Interviewer: This site on a bacterial SnoaL-like domain-containing protein mixes small, nonpolar helix side chains with charged and polar groups. How does an antibody Fv cover the greasy parts while accommodating groups that would rather stay in water?

The target sequence is: MHIDAAAFSADWVRAWNEHDVDAVLEHFDDEVVFTSPVALKVAPQTGGVVRGKAALREYWTAALAGIPDLRFTVERVYQGIDTVVIAYRNQNGGLVSEVLRFNDAGLVVEGHGTYAPADTAS

The starting Fv is: VH: QVQLVQSGAEVKKPGSSVKVSCKASGYTFTSHYIHWVRQAPGQGLEWMGIILPKTGATLYNQRFKGRVTITADESTSTAYMELSSLRSEDTAVYYCARVNKKLDAFDYWGQGTLVTVSS VL: DIVMTQTPLSLSVTPGQPASISCRSSQSLDDGFGPTNLHWYLQKPGQSPQLLIYKVSNRASGVPDRFSGSGSGTDFTLKISRVEAEDVGVYYCMQGRLPPVTFGQGTKLEIK

The predicted pose of the binder on its target:
Amino acid sequence: MHIDAAAFSADWVRAWNEHDVDAVLEHFDDEVVFTSPVALKVAPQTGGVVRGKAALREYWTAALAGIPDLRFTVERVYQGIDTVVIAYRNQNGGLVSEVLRFNDAGLVVEGHGTYAPADTAS
Amino acid sequence: QVQLVQSGAEVKKPGSSVKVSCKASGYTFTSHYIHWVRQAPGQGLEWMGIILPKTGATLYNQRFKGRVTITADESTSTAYMELSSLRSEDTAVYYCARVNKKLDAFDYWGQGTLVTVSS
Amino acid sequence: DIVMTQTPLSLSVTPGQPASISCRSSQSLDDGFGPTNLHWYLQKPGQSPQLLIYKVSNRASGVPDRFSGSGSGTDFTLKISRVEAEDVGVYYCMQGRLPPVTFGQGTKLEIK
Repeated sequence: MHIDAAAFSADWVRAWNEHDVDAVLEHFDDEVVFTSPVALKVAPQTGGVVRGKAALREYWTAALAGIPDLRFTVERVYQGIDTVVIAYRNQNGGLVSEVLRFNDAGLVVEGHGTYAPADTAS
Repeated sequence: QVQLVQSGAEVKKPGSSVKVSCKASGYTFTSHYIHWVRQAPGQGLEWMGIILPKTGATLYNQRFKGRVTITADESTSTAYMELSSLRSEDTAVYYCARVNKKLDAFDYWGQGTLVTVSS
Repeated sequence: DIVMTQTPLSLSVTPGQPASISCRSSQSLDDGFGPTNLHWYLQKPGQSPQLLIYKVSNRASGVPDRFSGSGSGTDFTLKISRVEAEDVGVYYCMQGRLPPVTFGQGTKLEIK
């Protein structure tokens, strides 16, 4: 299936900026696998790999509690075959790329939050 | 001007429940997180939990093991904290506090509600 | 849970003299993803807590410039350059980054 990356990213960023975890999760498969360095800190029992929509809901709810000023500004969206990459700046100006792979039903089945390395670039 | 006005002091028996209200005014109630924090007499501050009124999403301190329920009523701009199975060590002043979205800190606190648990 | 440890737990200060309060976290509060959510509150006698310093070093609105905050990683400090009578109360540090939100035990400041 062709994913409209622009339409997807617009709804994705709206949902995140409303802090509406359930609206974000409407795009996700029940068996999704999501990885992020943030999960190592917020949900250390996951080892940075969050499996399943219920666990992802818990992780994102906890993360937002620690980031009440969370706000994303999309800078660029990349269209792949079954993949969309959303490059955005977070509320602190930090660069993040969200890599999202879709199944045939148009739901995210695999996702990766990735962060520009800060220390070596200073 | 932002205000958080809490319900009045309560005296409760062990094993009962208490529900403290926190009425917000002067800002868009649904768009700011509300936290609940308590303070036992002569002691420090202990975090209980958080709600985002817009979505009803909550997170609780596991120390309370399901005894705490935090809710919000958008139509009255009021948050609630209910603590069940009360014990004498639950005697404390209970505060609600609003998060400032730019500062990530509690910029306004309610006046506090004393809950006394005694037999 | 992140344990926040304040020292000293009590201070008695002559008016006009400086004061310093230390707050140490059980793990780094610097996560590389933005400003450190380490905050300081003052609870004056009989009052609710009030925000004093946010994100390590920023004074809240209306807070005099004799208050300053500093630190990084696990070690943070609140300084009062010249203590005044109105500064009496209990000072708390708080981390809000990683649930559960945790406070230091408090530092009671009194005037000699």

Designer: We can compare each mutant with the current lead, the best design so far. Every structure and binding outcome here is a computational prediction, and none comes from an assay. HC and LC mark the binder's heavy and light chains, each numbered sequentially.

Interviewer: What does LC G96W do?

Designer: LC Gly96, in CDR-L3, just grazes target Ala65 and Gly66. With tryptophan, predicted affinity decreases sharply, and no reliable bound arrangement emerges. There may be too little room for an indole.

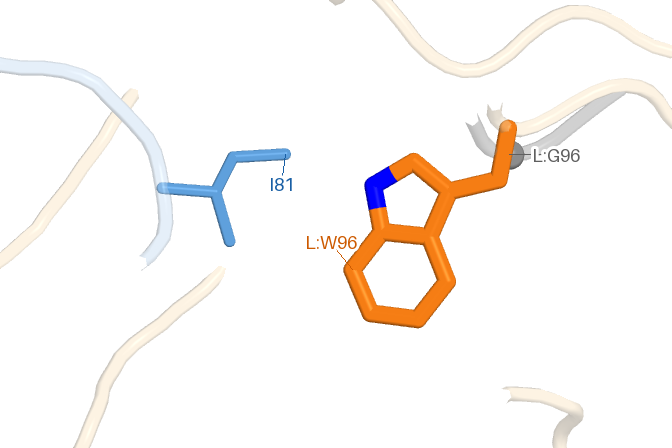
LC G96W is shown near target Ile81, with the old binder laid onto the new pose, the old side chain gray, the new one orange and target residues blue. In every panel, a dashed line is a polar contact in that particular model; some don't hold up in repeat predictions, and the text doesn't count them.

Interviewer: And LC G96Y, at the same spot beside target Ala65 and Gly66?

Designer: Again predicted affinity decreases greatly, and the binder's placement is uncertain. Both results suggest that this position needs glycine's small size or backbone freedom.

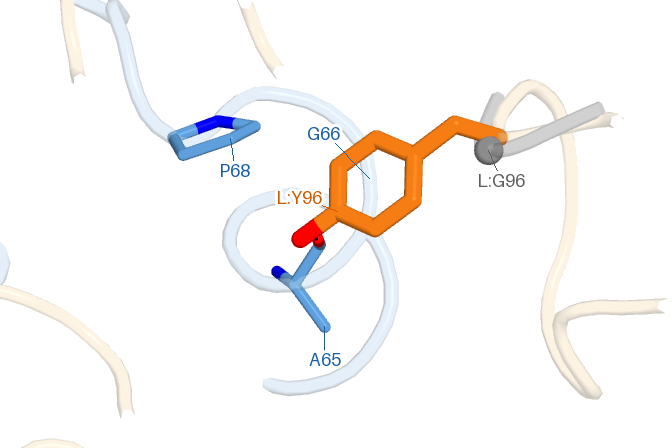
LC G96Y is shown with target Ala65, Gly66 and Pro68.

Interviewer: What about HC L59W?

Designer: HC Leu59, in CDR-H2, rests against target Ala62. The substitution brings a large decrease in predicted affinity. The modelled complex is unreliable, but a rigid ring may fit poorly where leucine meets the helix.

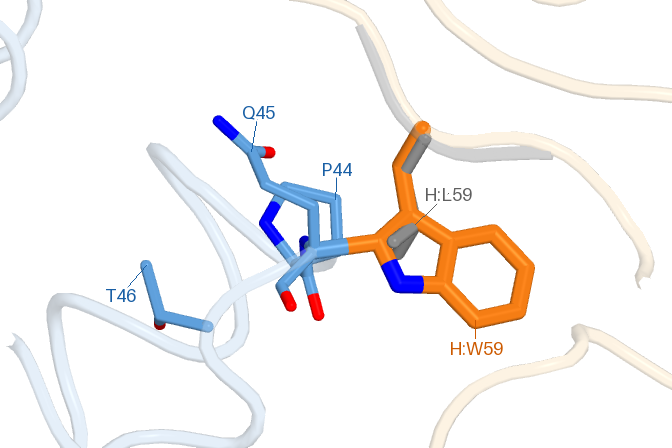
HC L59W appears with target Pro44, Gln45 and Thr46, the old binder overlaid on the new pose.

Interviewer: How does LC G32L fare?

Designer: LC Gly32, in CDR-L1, has no consistent contact with the target. Predicted affinity decreases steeply, leaving no trustworthy pose. Contacts don't explain this; perhaps the loop needs a turn that glycine makes easily.

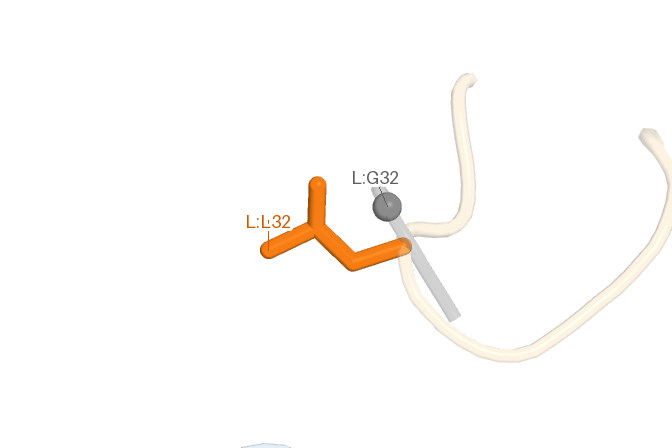
LC G32L is shown with the old binder overlaid on the new pose and no target residue close enough to draw.

Interviewer: And LC P35L, in the same loop?

Designer: LC Pro35 lies against target Asn92. Predicted affinity decreases markedly with leucine, and the binding geometry is unresolved. Proline restricts the backbone, so it may help hold this loop in shape.

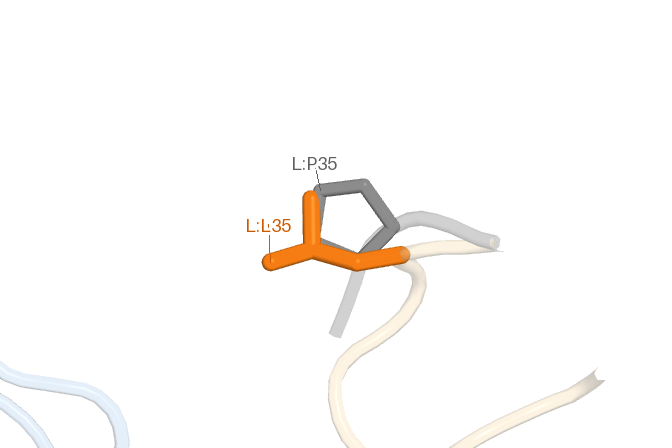
LC P35L appears with the old binder laid onto the new pose, without nearby target residues.

Interviewer: What happens with HC K54Q?

Designer: HC Lys54, in CDR-H2, touches target Glu18 and forms a salt bridge with it. Predicted affinity decreases greatly. No dependable pose shows what glutamine does, but losing the positive charge beside an acid is a plausible cause.

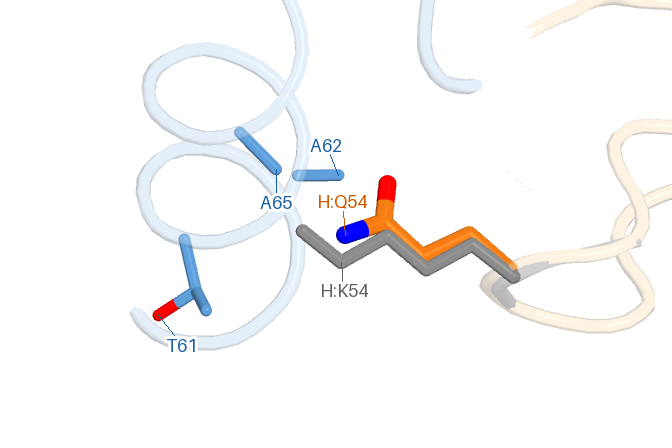
HC K54Q is shown with target Thr61, Ala62 and Ala65, the old binder superimposed on the new pose.

Interviewer: And HC K102N?

Designer: HC Lys102, in CDR-H3, only brushes target Asp69. The decrease in predicted affinity is large, and the mutant has no convincing placement. Charges attract without close packing, so this lysine may matter more than its light contact suggests.

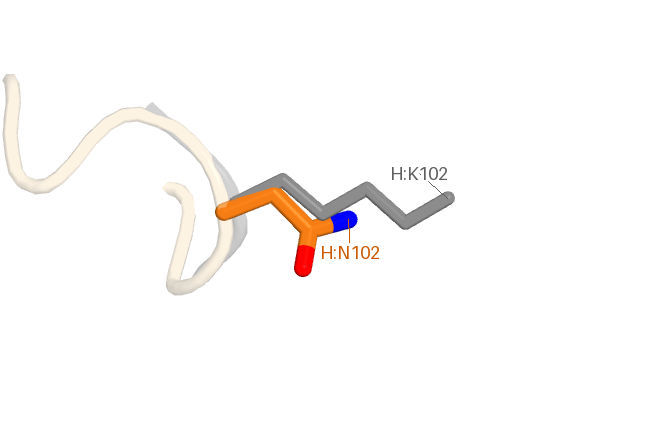
HC K102N is shown with the old binder overlaid on the new pose and no target residue in drawing range.

Interviewer: What about LC D30G?

Designer: LC Asp30, in CDR-L1, makes no persistent target contact. Predicted affinity decreases sharply, with no settled pose. The contacts offer no explanation, though glycine could loosen the loop. The starting design remains the current lead.

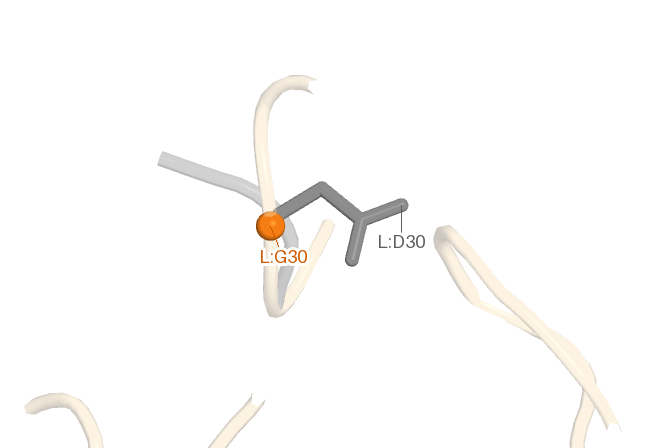
LC D30G appears without nearby target residues, the old binder superimposed on the new pose.

Interviewer: How does HC D104N fare?

Designer: HC Asp104, in CDR-H3, sits against target Pro68 and Asp69, hydrogen bonding to the latter's backbone while their negative charges lie close. Predicted affinity increases greatly, and this mutant becomes the current lead.

Asparagine keeps the Pro68 contact and hydrogen bonds to Asp69, which HC Lys101 now touches too. LC Asn37 loses its hydrogen bond to the backbone of target Gly66, and LC Leu98 loses contact with target Lys41. A neutral amide of similar shape probably relieves enough repulsion to outweigh those losses.

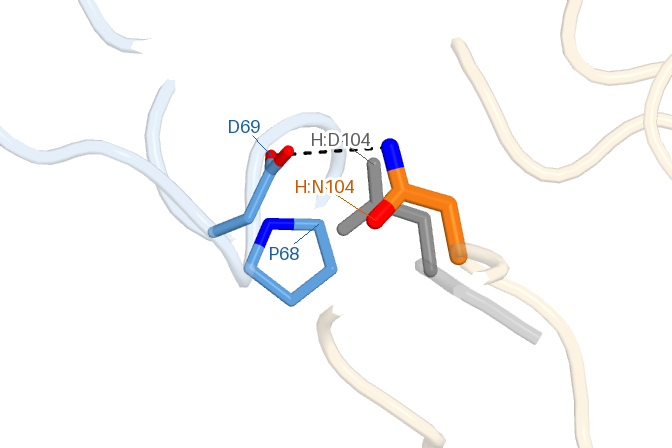
HC D104N is shown with target Pro68 and Asp69.

Interviewer: On that background, what does LC L98I do?

Designer: LC Leu98, in CDR-L3, leans on target Val42. Predicted affinity increases, so the substitution is carried forward. Isoleucine touches target Lys41 instead. Branching nearer the backbone may suit this helix surface, although the exchange of contacts alone doesn't explain the gain.

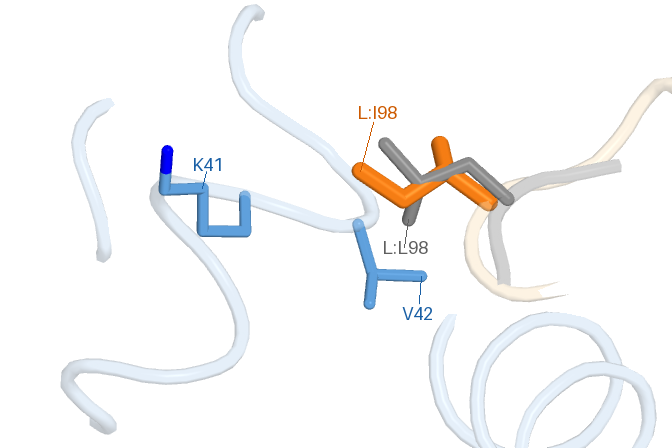
LC L98I is shown with target Lys41 and Val42.

Interviewer: What about LC P35H?

Designer: In the current lead, LC Pro35 only skims target Asn92. With histidine, predicted affinity decreases. The new ring meets Asn92 more fully, but HC Lys101 parts from target Asp69, LC Asp31 from target Lys41, and LC Phe33 from target Pro37. As with leucine, losing proline's constraint may disturb the loop, so proline stays.

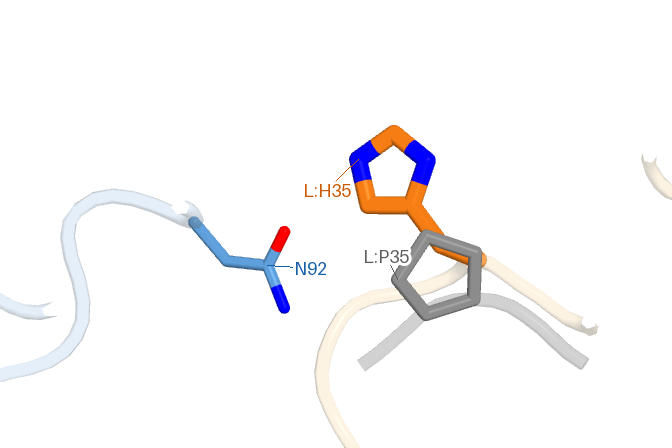
LC P35H is shown beside target Asn92.

Interviewer: And HC A57L?

Designer: HC Ala57, in CDR-H2, has no stable contact with the target. Predicted affinity increases, making this the current lead. Leucine reaches target Thr61, and HC Leu59 now touches that residue as well. The longer side chain probably extends a nonpolar patch against the helix, where threonine offers a methyl group.

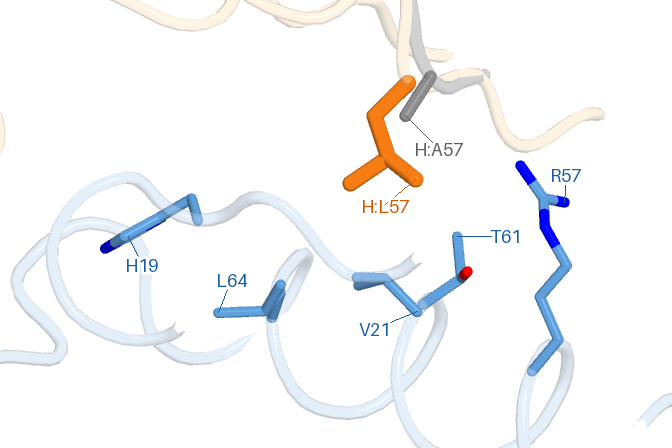
HC A57L is shown with target His19, Val21, Arg57, Thr61 and Leu64.

Interviewer: What happens with LC F33Y?

Designer: LC Phe33, in CDR-L1, nestles against target Pro37, Val38 and Tyr115, and its backbone hydrogen bonds to target Asn92. Predicted affinity is essentially unchanged, so phenylalanine stays. Tyrosine keeps those interactions except the one with Val38, while HC Lys101 loses touch with target Asp69. The shared ring seems to do the work, with no net benefit from the hydroxyl.

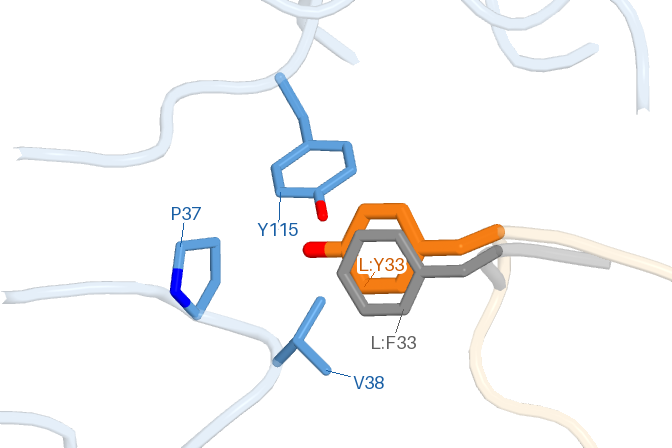
LC F33Y is shown with target Pro37, Val38 and Tyr115.

Interviewer: How about HC I50W?

Designer: HC Ile50, in CDR-H2, presses on target Ala65. A large decrease in predicted affinity follows, and isoleucine is retained. Tryptophan touches target Thr61 as well as Ala65, but LC Arg97 loses contact with target Ile67. Its bulk may disturb how the neighboring loops sit, despite its wider reach.

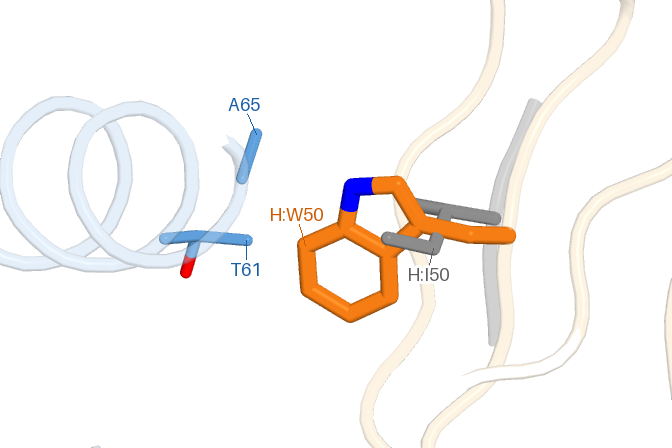
HC I50W is shown with target Thr61 and Ala65.

Interviewer: What does HC T55Y do?

Designer: HC Thr55, also in CDR-H2, lies against target Asp20. Predicted affinity decreases, and the current lead stands. Tyrosine spreads over target Glu18, His19 and Asp20 and hydrogen bonds to Glu18. However, HC Leu52 separates from target His19, and HC Lys101 from target Asp69. The new interactions may not repay those losses and the cost of displacing water from the acids.

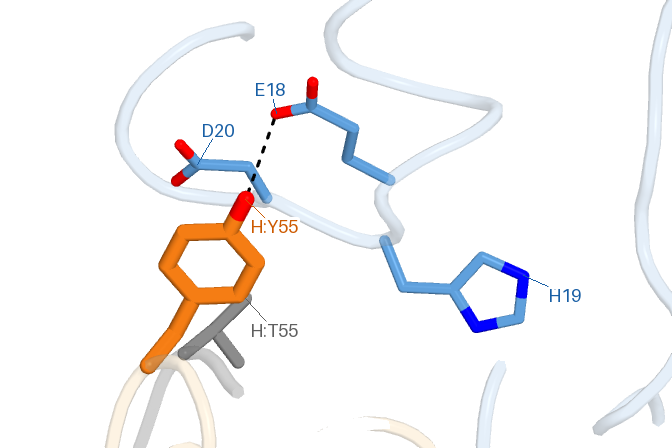
HC T55Y is shown with target Glu18, His19 and Asp20.

Interviewer: And HC L52F?

Designer: HC Leu52, in the same loop, contacts target His19. Predicted affinity holds about level, so leucine is kept. Phenylalanine also meets His19, and HC Tyr33 gains packing against that histidine. Either nonpolar side chain appears adequate here.

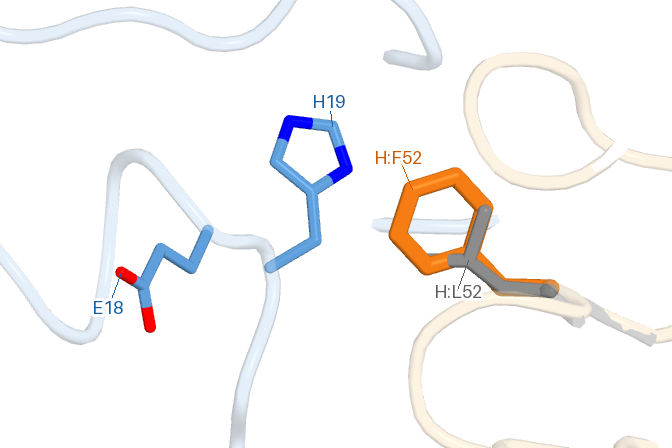
HC L52F is shown with target Glu18 and His19.

Interviewer: Which design comes out best overall?

Designer: The one combining HC A57L/D104N with LC L98I. Its predicted affinity increases greatly over the start, and its interface is modelled with confidence.

Its sequence is: VH: QVQLVQSGAEVKKPGSSVKVSCKASGYTFTSHYIHWVRQAPGQGLEWMGIILPKTGLTLYNQRFKGRVTITADESTSTAYMELSSLRSEDTAVYYCARVNKKLNAFDYWGQGTLVTVSS VL: DIVMTQTPLSLSVTPGQPASISCRSSQSLDDGFGPTNLHWYLQKPGQSPQLLIYKVSNRASGVPDRFSGSGSGTDFTLKISRVEAEDVGVYYCMQGRIPPVTFGQGTKLEIK

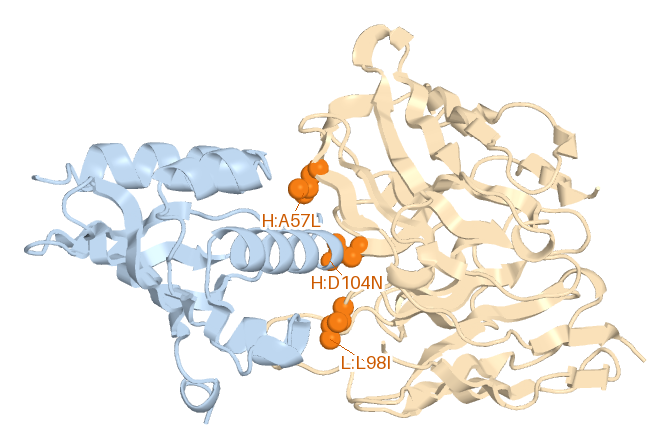
The whole final complex is shown with the target pale blue, the binder pale orange and the side chains that differ from the start as orange spheres.

Interviewer: So what does this target want from a binder?

Designer: Above all, the predictions favor a neutral amide at HC 104, beside target Pro68 and Asp69. They also favor keeping HC Lys54 and Lys102 near target Glu18 and Asp69, although the starting salt bridge to Glu18 appears only as packing in the final model.

Along target Thr61 and Ala65, they favor medium aliphatic side chains: HC Ile50, Leu57 and Leu59. Target His19 accepts leucine or phenylalanine at HC 52 and hydrogen bonds with HC Tyr33, a position left unvaried. The patch around target Pro37 and Tyr115 accepts either phenylalanine or tyrosine at LC 33. Isoleucine is preferred to leucine at LC 98, though it has no steady contact in the final model.

The predictions also favor preserving LC Asp30, Gly32, Pro35 and Gly96, possibly for loop shape. They disfavor aspartate at HC 104 and the bulky aromatics tried at HC 50, HC 55, HC 59 and LC 96, even where the larger ring touches more of the target.